# Minibinder mutants against a bacterial DsrE family protein

A methionine on one of the target's helices sat at the centre of the site on this bacterial DsrE family protein, between nonpolar strand residues and a helical face bearing asparagine and arginine.

Target sequence: MVINILHKIIILGEIKVSKSKALFVILSGAENHVKVLLGLNMAWRTMNSGAFEDVKLILVGQAEDFIAKTDDKDILEAYEQILNNNIMSHACVVIADAYGVTDILINKKVNMVPSAGGCIAQLMSEGYQPITF

Starting binder, 91 residues: SNLSPEERARRLERQRRAEVRAFEELAEELAPLLAEIVENAPEADQEAALEAAQRAIIRFFRMAVEEIDQPEPSYRRFRRKYERLVREVRN

Co-folded model of the target and the binder:
Amino acid sequence: MVINILHKIIILGEIKVSKSKALFVILSGAENHVKVLLGLNMAWRTMNSGAFEDVKLILVGQAEDFIAKTDDKDILEAYEQILNNNIMSHACVVIADAYGVTDILINKKVNMVPSAGGCIAQLMSEGYQPITF
Amino acid sequence: SNLSPEERARRLERQRRAEVRAFEELAEELAPLLAEIVENAPEADQEAALEAAQRAIIRFFRMAVEEIDQPEPSYRRFRRKYERLVREVRN
Repeated sequence: MVINILHKIIILGEIKVSKSKALFVILSGAENHVKVLLGLNMAWRTMNSGAFEDVKLILVGQAEDFIAKTDDKDILEAYEQILNNNIMSHACVVIADAYGVTDILINKKVNMVPSAGGCIAQLMSEGYQPITF
Repeated sequence: SNLSPEERARRLERQRRAEVRAFEELAEELAPLLAEIVENAPEADQEAALEAAQRAIIRFFRMAVEEIDQPEPSYRRFRRKYERLVREVRN
């Protein structure tokens, strides 16, 4: 498991952890749910590894609708791991409103932001490196 | 063979999930290589080695997404890119 090995690097070497941070940007929807699954699974595994100072998630566009409505057990389990690993999830409120899924996403503990582009730009200015799925 | 639309959809879904698992297995192979490189680096170079390992992890994720986005994803093509990544990190 990637988690255990990266964790060992940090602990065994007593190496000062870099200040690197990662932002997982989920753009894919139902038509490419396998990319969503990969992105979610890699996000919580990366956070749990301890190799990065922080990991954050943002759902944009089709991803907001898909996460709100999916009954895919693998994706629901992966999102549960996002929450269990204290990864802050974000979504654009304007897009969520357009899909009619804002309340559903709030109930899934997604933080509503006024602009996806603005949120991404702000996080990048704070040192988050974006990875798009 | 003549599969029903439902059987074809289930077969394709299993194949796509198997591809994701294969990429995840390569991530698990990459991790101990990076750990070894960082652990074996001279003390003066260990911070730089850790930063390179973090960059390699991010590159791996981007390569995986790039491959999944292909019209016909190929494990063999991805494996070649992965092997190149490993060589670059070791050098």

The starting binder laid helix 1 along target His33, Val34, Leu38, Met42 and Arg45, while helix 2 covered target Phe24, Phe52, Ile131 and Phe133. Each mutant was made from the incumbent, the best design up to that point, and compared with it. All structures and outcomes were computational predictions, and none was confirmed by experiment.

1. Q54H+F61K underperformed the starting design in silico. On binder helix 2, Gln54 had hydrogen bonded to target Ser20 and the Ala51 backbone, and Phe61 had rested against target Phe24, Met42 and Ile131. The mutant could not be placed reliably, so its contacts were unknown. Burying a lysine charge among nonpolar side chains was a plausible cost, although the loss of the glutamine may also have mattered.

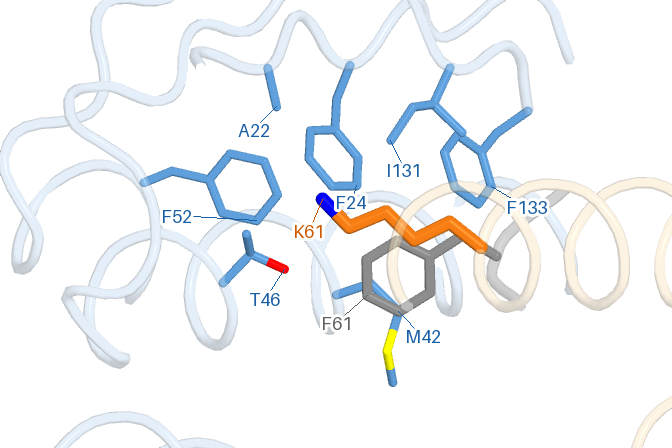
F61K laid onto the earlier design's pose, with the old side chain in gray, the new one in orange, and target residues including Phe24, Met42 and Ile131 in blue. Each close-up shows one of several predicted models, with close polar atoms joined by dashes; a bond that most other predictions lack is treated as absent in the text.

2. F61R+D69G was predicted to diminish binding. It put a charge at the same nonpolar position and removed binder Asp69, which had formed a salt bridge with target Lys35 from farther along helix 2. Again no dependable binding geometry emerged. The arginine, the missing ion pair and glycine's tendency to loosen helices could each have contributed.

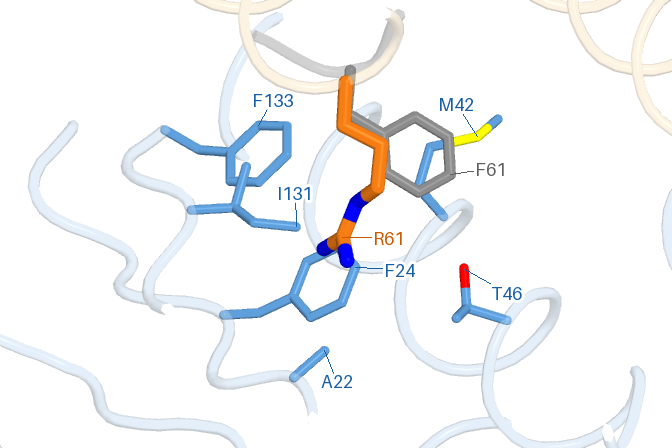
F61R overlaid on the earlier design's pose, near target Phe24, Met42, Ile131 and Phe133.

3. R62I+D69Q also underperformed in silico, leaving the starting design as the incumbent. Binder Arg62, on helix 2, had donated a hydrogen bond to the backbone of target Pro130, which an isoleucine side chain cannot do. Glutamine at 69 lacked the charge that had paired with target Lys35. The modelled complex was too uncertain to show which loss counted.

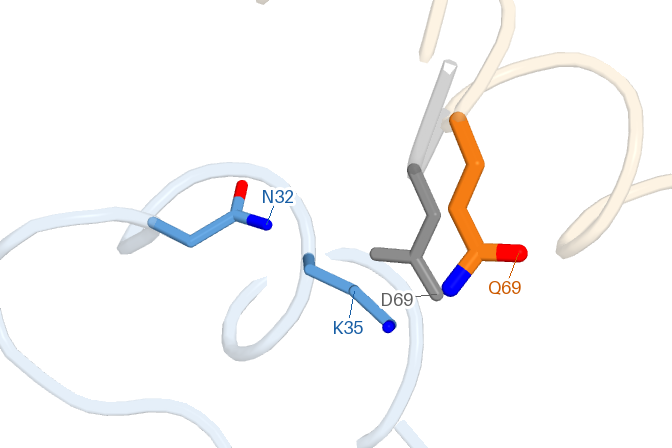
D69Q beside target Asn32 and Lys35.

4. F61L outperformed the starting design in silico by a wide margin and became the incumbent. Binder Leu61 touched target Phe24, Met42 and Ile131, just as phenylalanine had, so its partners alone did not explain the gain. A smaller side chain that was still nonpolar may have let the helices seat better. In keeping with that, binder Arg17 gained a hydrogen bond to target His33 and binder Val20 reached target Leu37, while binder Pro32 and Ala35 left target Ile5 and Ile9.

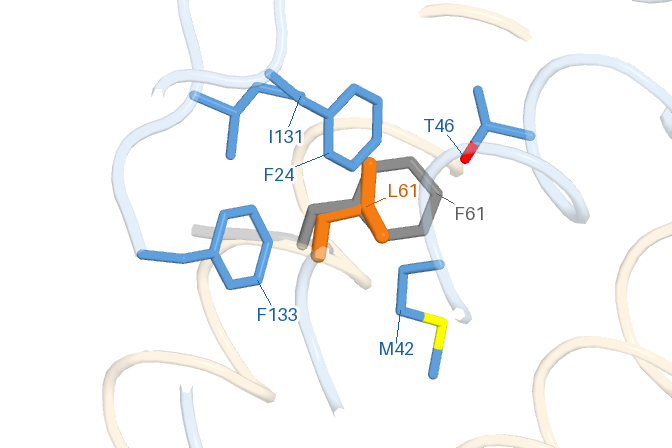
F61L among target Phe24, Met42, Thr46, Ile131 and Phe133.

5. E24N+V38A diminished predicted binding relative to the new incumbent. On binder helix 1, Glu24 had made a hydrogen bond to target Asn41 and a salt bridge with Arg45, and had also touched Met42. The shorter, neutral asparagine merely lay against target Asn41 and Arg45. Alanine at binder position 38 gave up valine's contact with target Leu6. This mutant alone could not separate the polar loss from the nonpolar one.

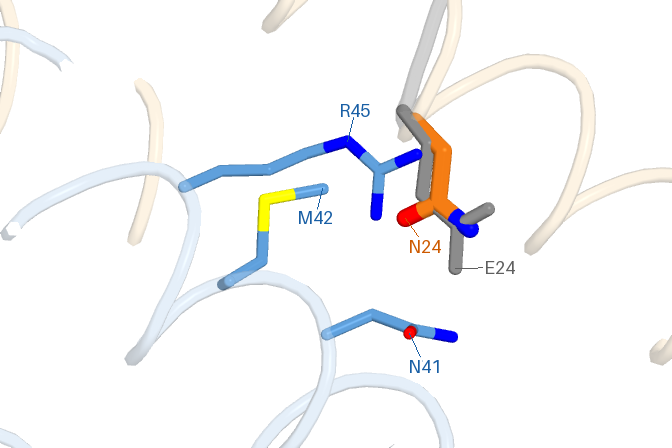
E24N facing target Asn41, Met42 and Arg45.

6. F23W left predicted binding essentially unchanged and was not kept. Tryptophan at this helix 1 position leaned on target Leu38 as phenylalanine had, while binder Val20 lost touch with target Leu37. The larger ring found no additional partner and apparently added nothing useful.

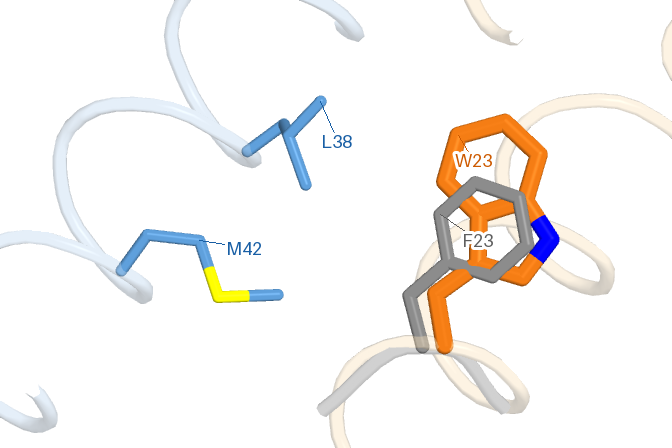
F23W next to target Leu38 and Met42.

7. R17M roughly matched the incumbent in silico and was set aside. Binder Arg17, on helix 1, had hydrogen bonded to target His33 and formed salt bridges with Asp72 and Asp74. Methionine exchanged these for nonpolar contact with target Leu37, and binder Ile68 picked up target Val34. Either the new packing compensated, or the ion pairs had been worth little, as is common near solvent.

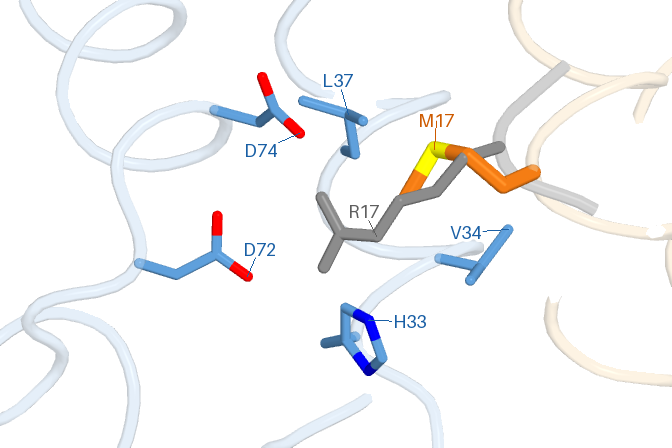
R17M with target His33, Leu37, Asp72 and Asp74.

8. E28W+L61Y was predicted to diminish binding sharply. On helix 1, binder Trp28 lay against target Trp44 and Arg45 but lost glutamate's salt bridge to that arginine. Binder Tyr61 kept leucine's partners and added hydrogen bonds to target Thr46 and the Met42 backbone. Those bonds did not rescue the mutant, perhaps because a bulky ring with a polar tip fitted poorly where leucine had done well. The mutation at 28 may have shared the blame.

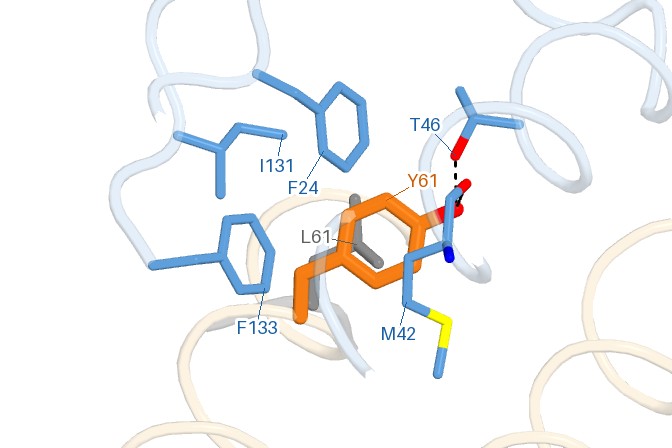
L61Y surrounded by target Phe24, Met42, Thr46 and Ile131.

9. With E24N+V86A, predicted binding held about level, and the incumbent stayed. Binder Asn24 again touched target Asn41 and Arg45 without glutamate's polar bonds. Position 86, on binder helix 3, had no persistent contact with the target as either residue. The comparison suggested that E24N was tolerable and that V38A had been the likelier liability in mutant 5.

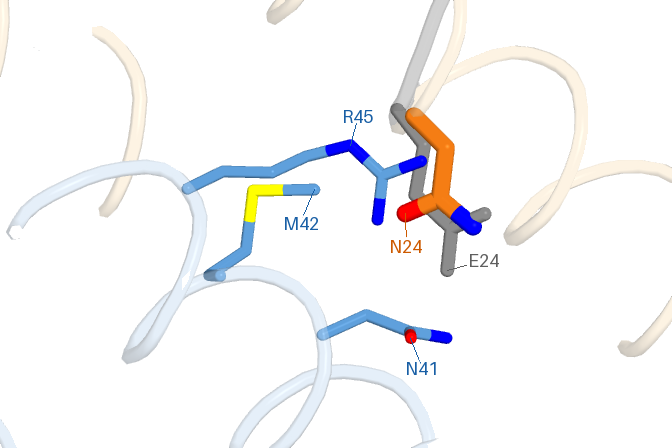
E24N alongside target Asn41, Met42 and Arg45.

10. R16E underperformed the incumbent in silico. Glutamate at this helix 1 position preserved the contact with target Val34 but lost arginine's hydrogen bond to target Asn32. That loss may have contributed, as may the charge reversal on a stretch of the binder that lay near the acidic target residues Asp72 and Asp74.

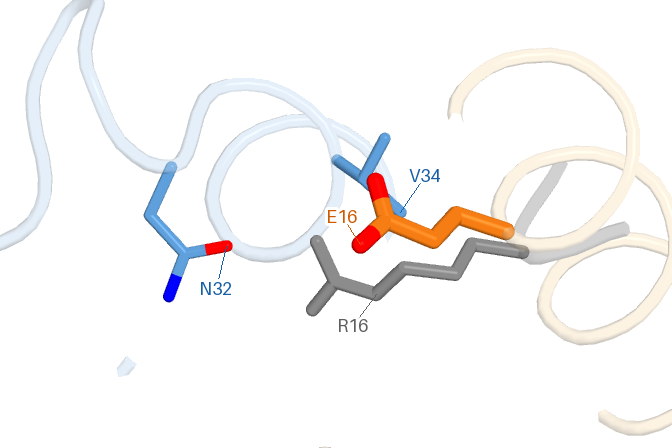
R16E near target Asn32 and Val34.

11. E13T+Q54W brought a large drop in predicted binding. Binder Glu13, on helix 1, had hydrogen bonded to target His33, which threonine only grazed. Binder Gln54 had nestled against target Ser20, Ala51 and Phe52 and bonded to the Ala51 backbone, whereas tryptophan lay toward Val17, Lys19 and Ser20. Losing glutamine's close polar fit was a reasonable explanation, though the two mutations were not separated here.

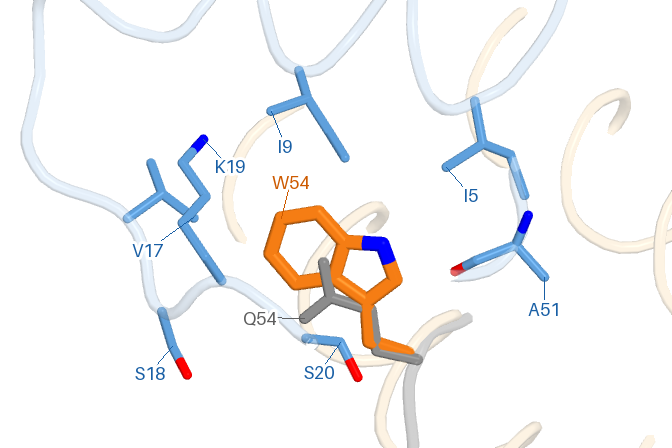
Q54W with target Val17, Lys19, Ser20 and Ala51.

12. E24N+A27F was predicted to boost binding, and both mutations joined F61L in the incumbent. Binder Ala27, on helix 1, had reached only target Met42, but phenylalanine extended across Met42, Arg45, Thr46 and Ser49. Binder Asn24 behaved as before, and binder Arg16 lost its hydrogen bond to target Asn32. Since E24N had brought no gain in its earlier pairings, the benefit probably came from the ring covering helical surface that alanine had left open.

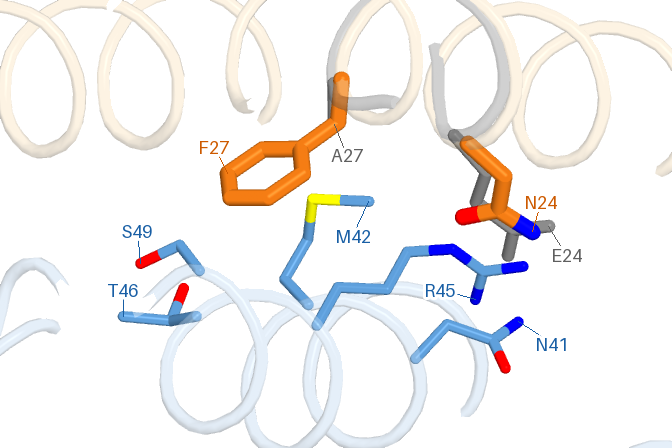
E24N+A27F against target Asn41, Met42, Arg45, Thr46 and Ser49.

13. N24L+L61Y heavily underperformed that incumbent in silico. Binder Leu24 added contact with target Met42, and binder Tyr61 again hydrogen bonded to target Thr46. Elsewhere, binder Phe23 and Ile68 came away from target Leu38, and binder Phe27 from target Ser49. Tyrosine had now accompanied a large setback with two different partner mutations, making it the likely cause, possibly through crowding.

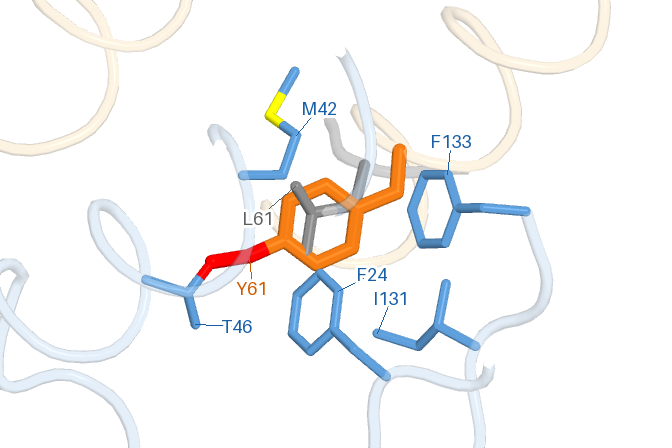
L61Y amid target Phe24, Met42, Thr46, Ile131 and Phe133.

14. F23A made no appreciable difference in silico and was not carried forward. Binder Ala23 touched target Met42 in place of Leu38. Binder Asn24 gained a hydrogen bond to target Arg45, while binder Phe60 lost contact with target Met42. Taken with F23W, this implied that side chain size mattered little at position 23.

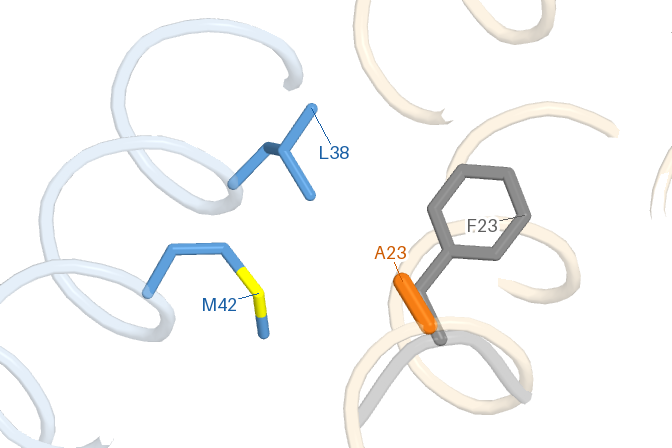
F23A beside target Leu38 and Met42.

15. N24S performed on a par with the incumbent in silico, so asparagine stayed. Serine retained contact with target Arg45 but no longer reached Asn41, and packing elsewhere showed both gains and losses. The contact between binder position 24 and target Asn41 therefore appeared dispensable.

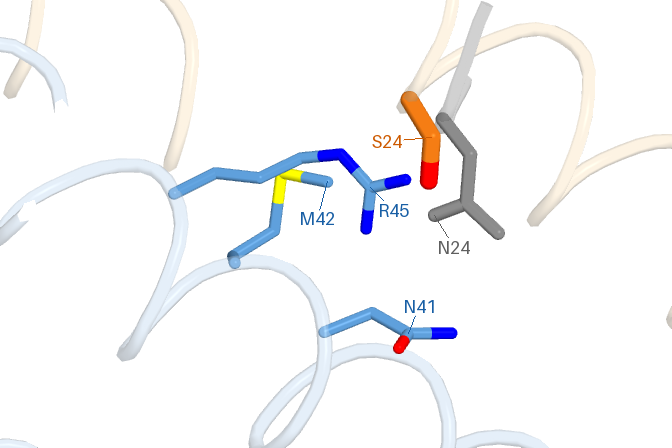
N24S near target Asn41, Met42 and Arg45.

16. E28D+R79E neither boosted nor diminished predicted binding noticeably, and was dropped. Although shorter than glutamate, binder Asp28 preserved both the packing and the salt bridge with target Arg45. The charge reversal at 79 fell on binder helix 3, where neither residue engaged the target consistently, which probably explained why it was tolerated.

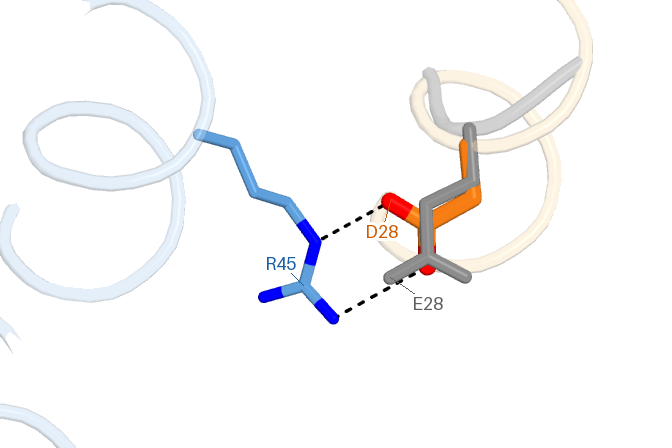
E28D opposite target Arg45.

17. E13I was about neutral in silico and was not adopted. Isoleucine replaced the hydrogen bond to target His33 with simple packing against the same residue. That bond thus seemed optional, which pointed toward Q54W as the main problem in mutant 11, although threonine at 13 was never tested alone.

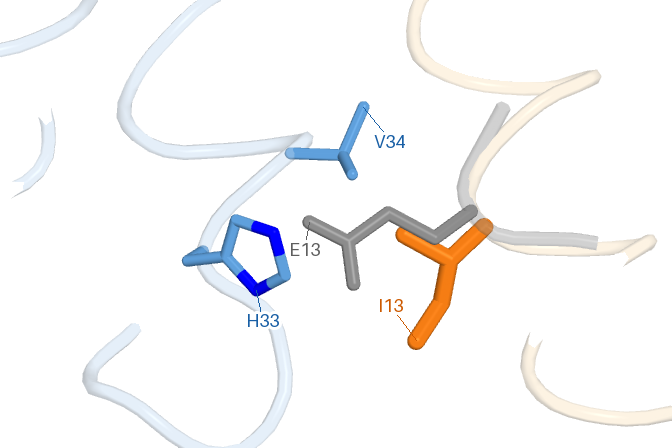
E13I next to target His33 and Val34.

18. A31V+L50M left predicted binding much the same, and the incumbent stood. On helix 1, binder Val31 made fuller contact with target Ser49 than alanine had. On helix 2, binder Met50 reached target Leu12, Ile15, Val17 and Lys19 as well as leucine's partner, Ala51. However, binder Phe27 left target Ser49, and binder Glu28 no longer lay against target Arg45. These changes may have cancelled, or contacts with the target's N-terminal segment may have been worth little.

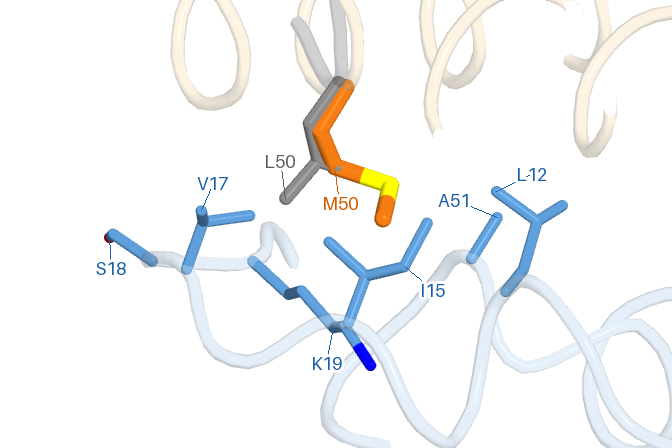
L50M, with the old binder laid onto the new pose, near target Leu12, Ile15, Val17, Lys19 and Ala51.

The best design overall was mutant 12, which carried E24N+A27F+F61L. It far outperformed the starting design in silico, and its interface was predicted with confidence.

Final binder: SNLSPEERARRLERQRRAEVRAFNELFEELAPLLAEIVENAPEADQEAALEAAQRAIIRFLRMAVEEIDQPEPSYRRFRRKYERLVREVRN

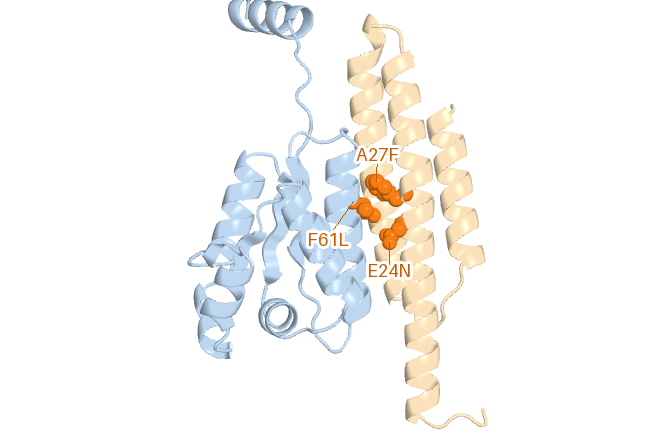
The whole final complex, with the target in pale blue, the binder in pale orange and the side chains that differ from the start as orange spheres.

The predictions favored a binder with well-fitted nonpolar side chains around target Met42. The clearest preference was for leucine at binder position 61, against target Phe24, Met42 and Ile131. Next came phenylalanine at 27, spanning the target helix from Met42 to Ser49, although its benefit was inferred from a double mutant. Binder Val20, Ile57, Ile58, Phe60, Ala64, Val65 and Ile68 completed the modelled nonpolar face but were never varied.

Around that core, the predictions favored keeping binder Arg16 near target Val34 and, on evidence from paired mutations, Gln54 for its bond to the target Ala51 backbone. Acidic residues at binder 28 and 69 paired with target Arg45 and Lys35, though their separate value was not established. Binder positions 13, 17, 23 and 24 accepted quite different side chains with little predicted effect.

The changes to avoid were a charged residue or an aromatic ring at 61, especially tyrosine, along with glutamate at 16 and probably tryptophan at 54 and alanine at 38. Extra hydrogen bonds or peripheral contacts did not reliably improve predicted binding, which responded best to side chains of suitable size and polarity at the centre of the site.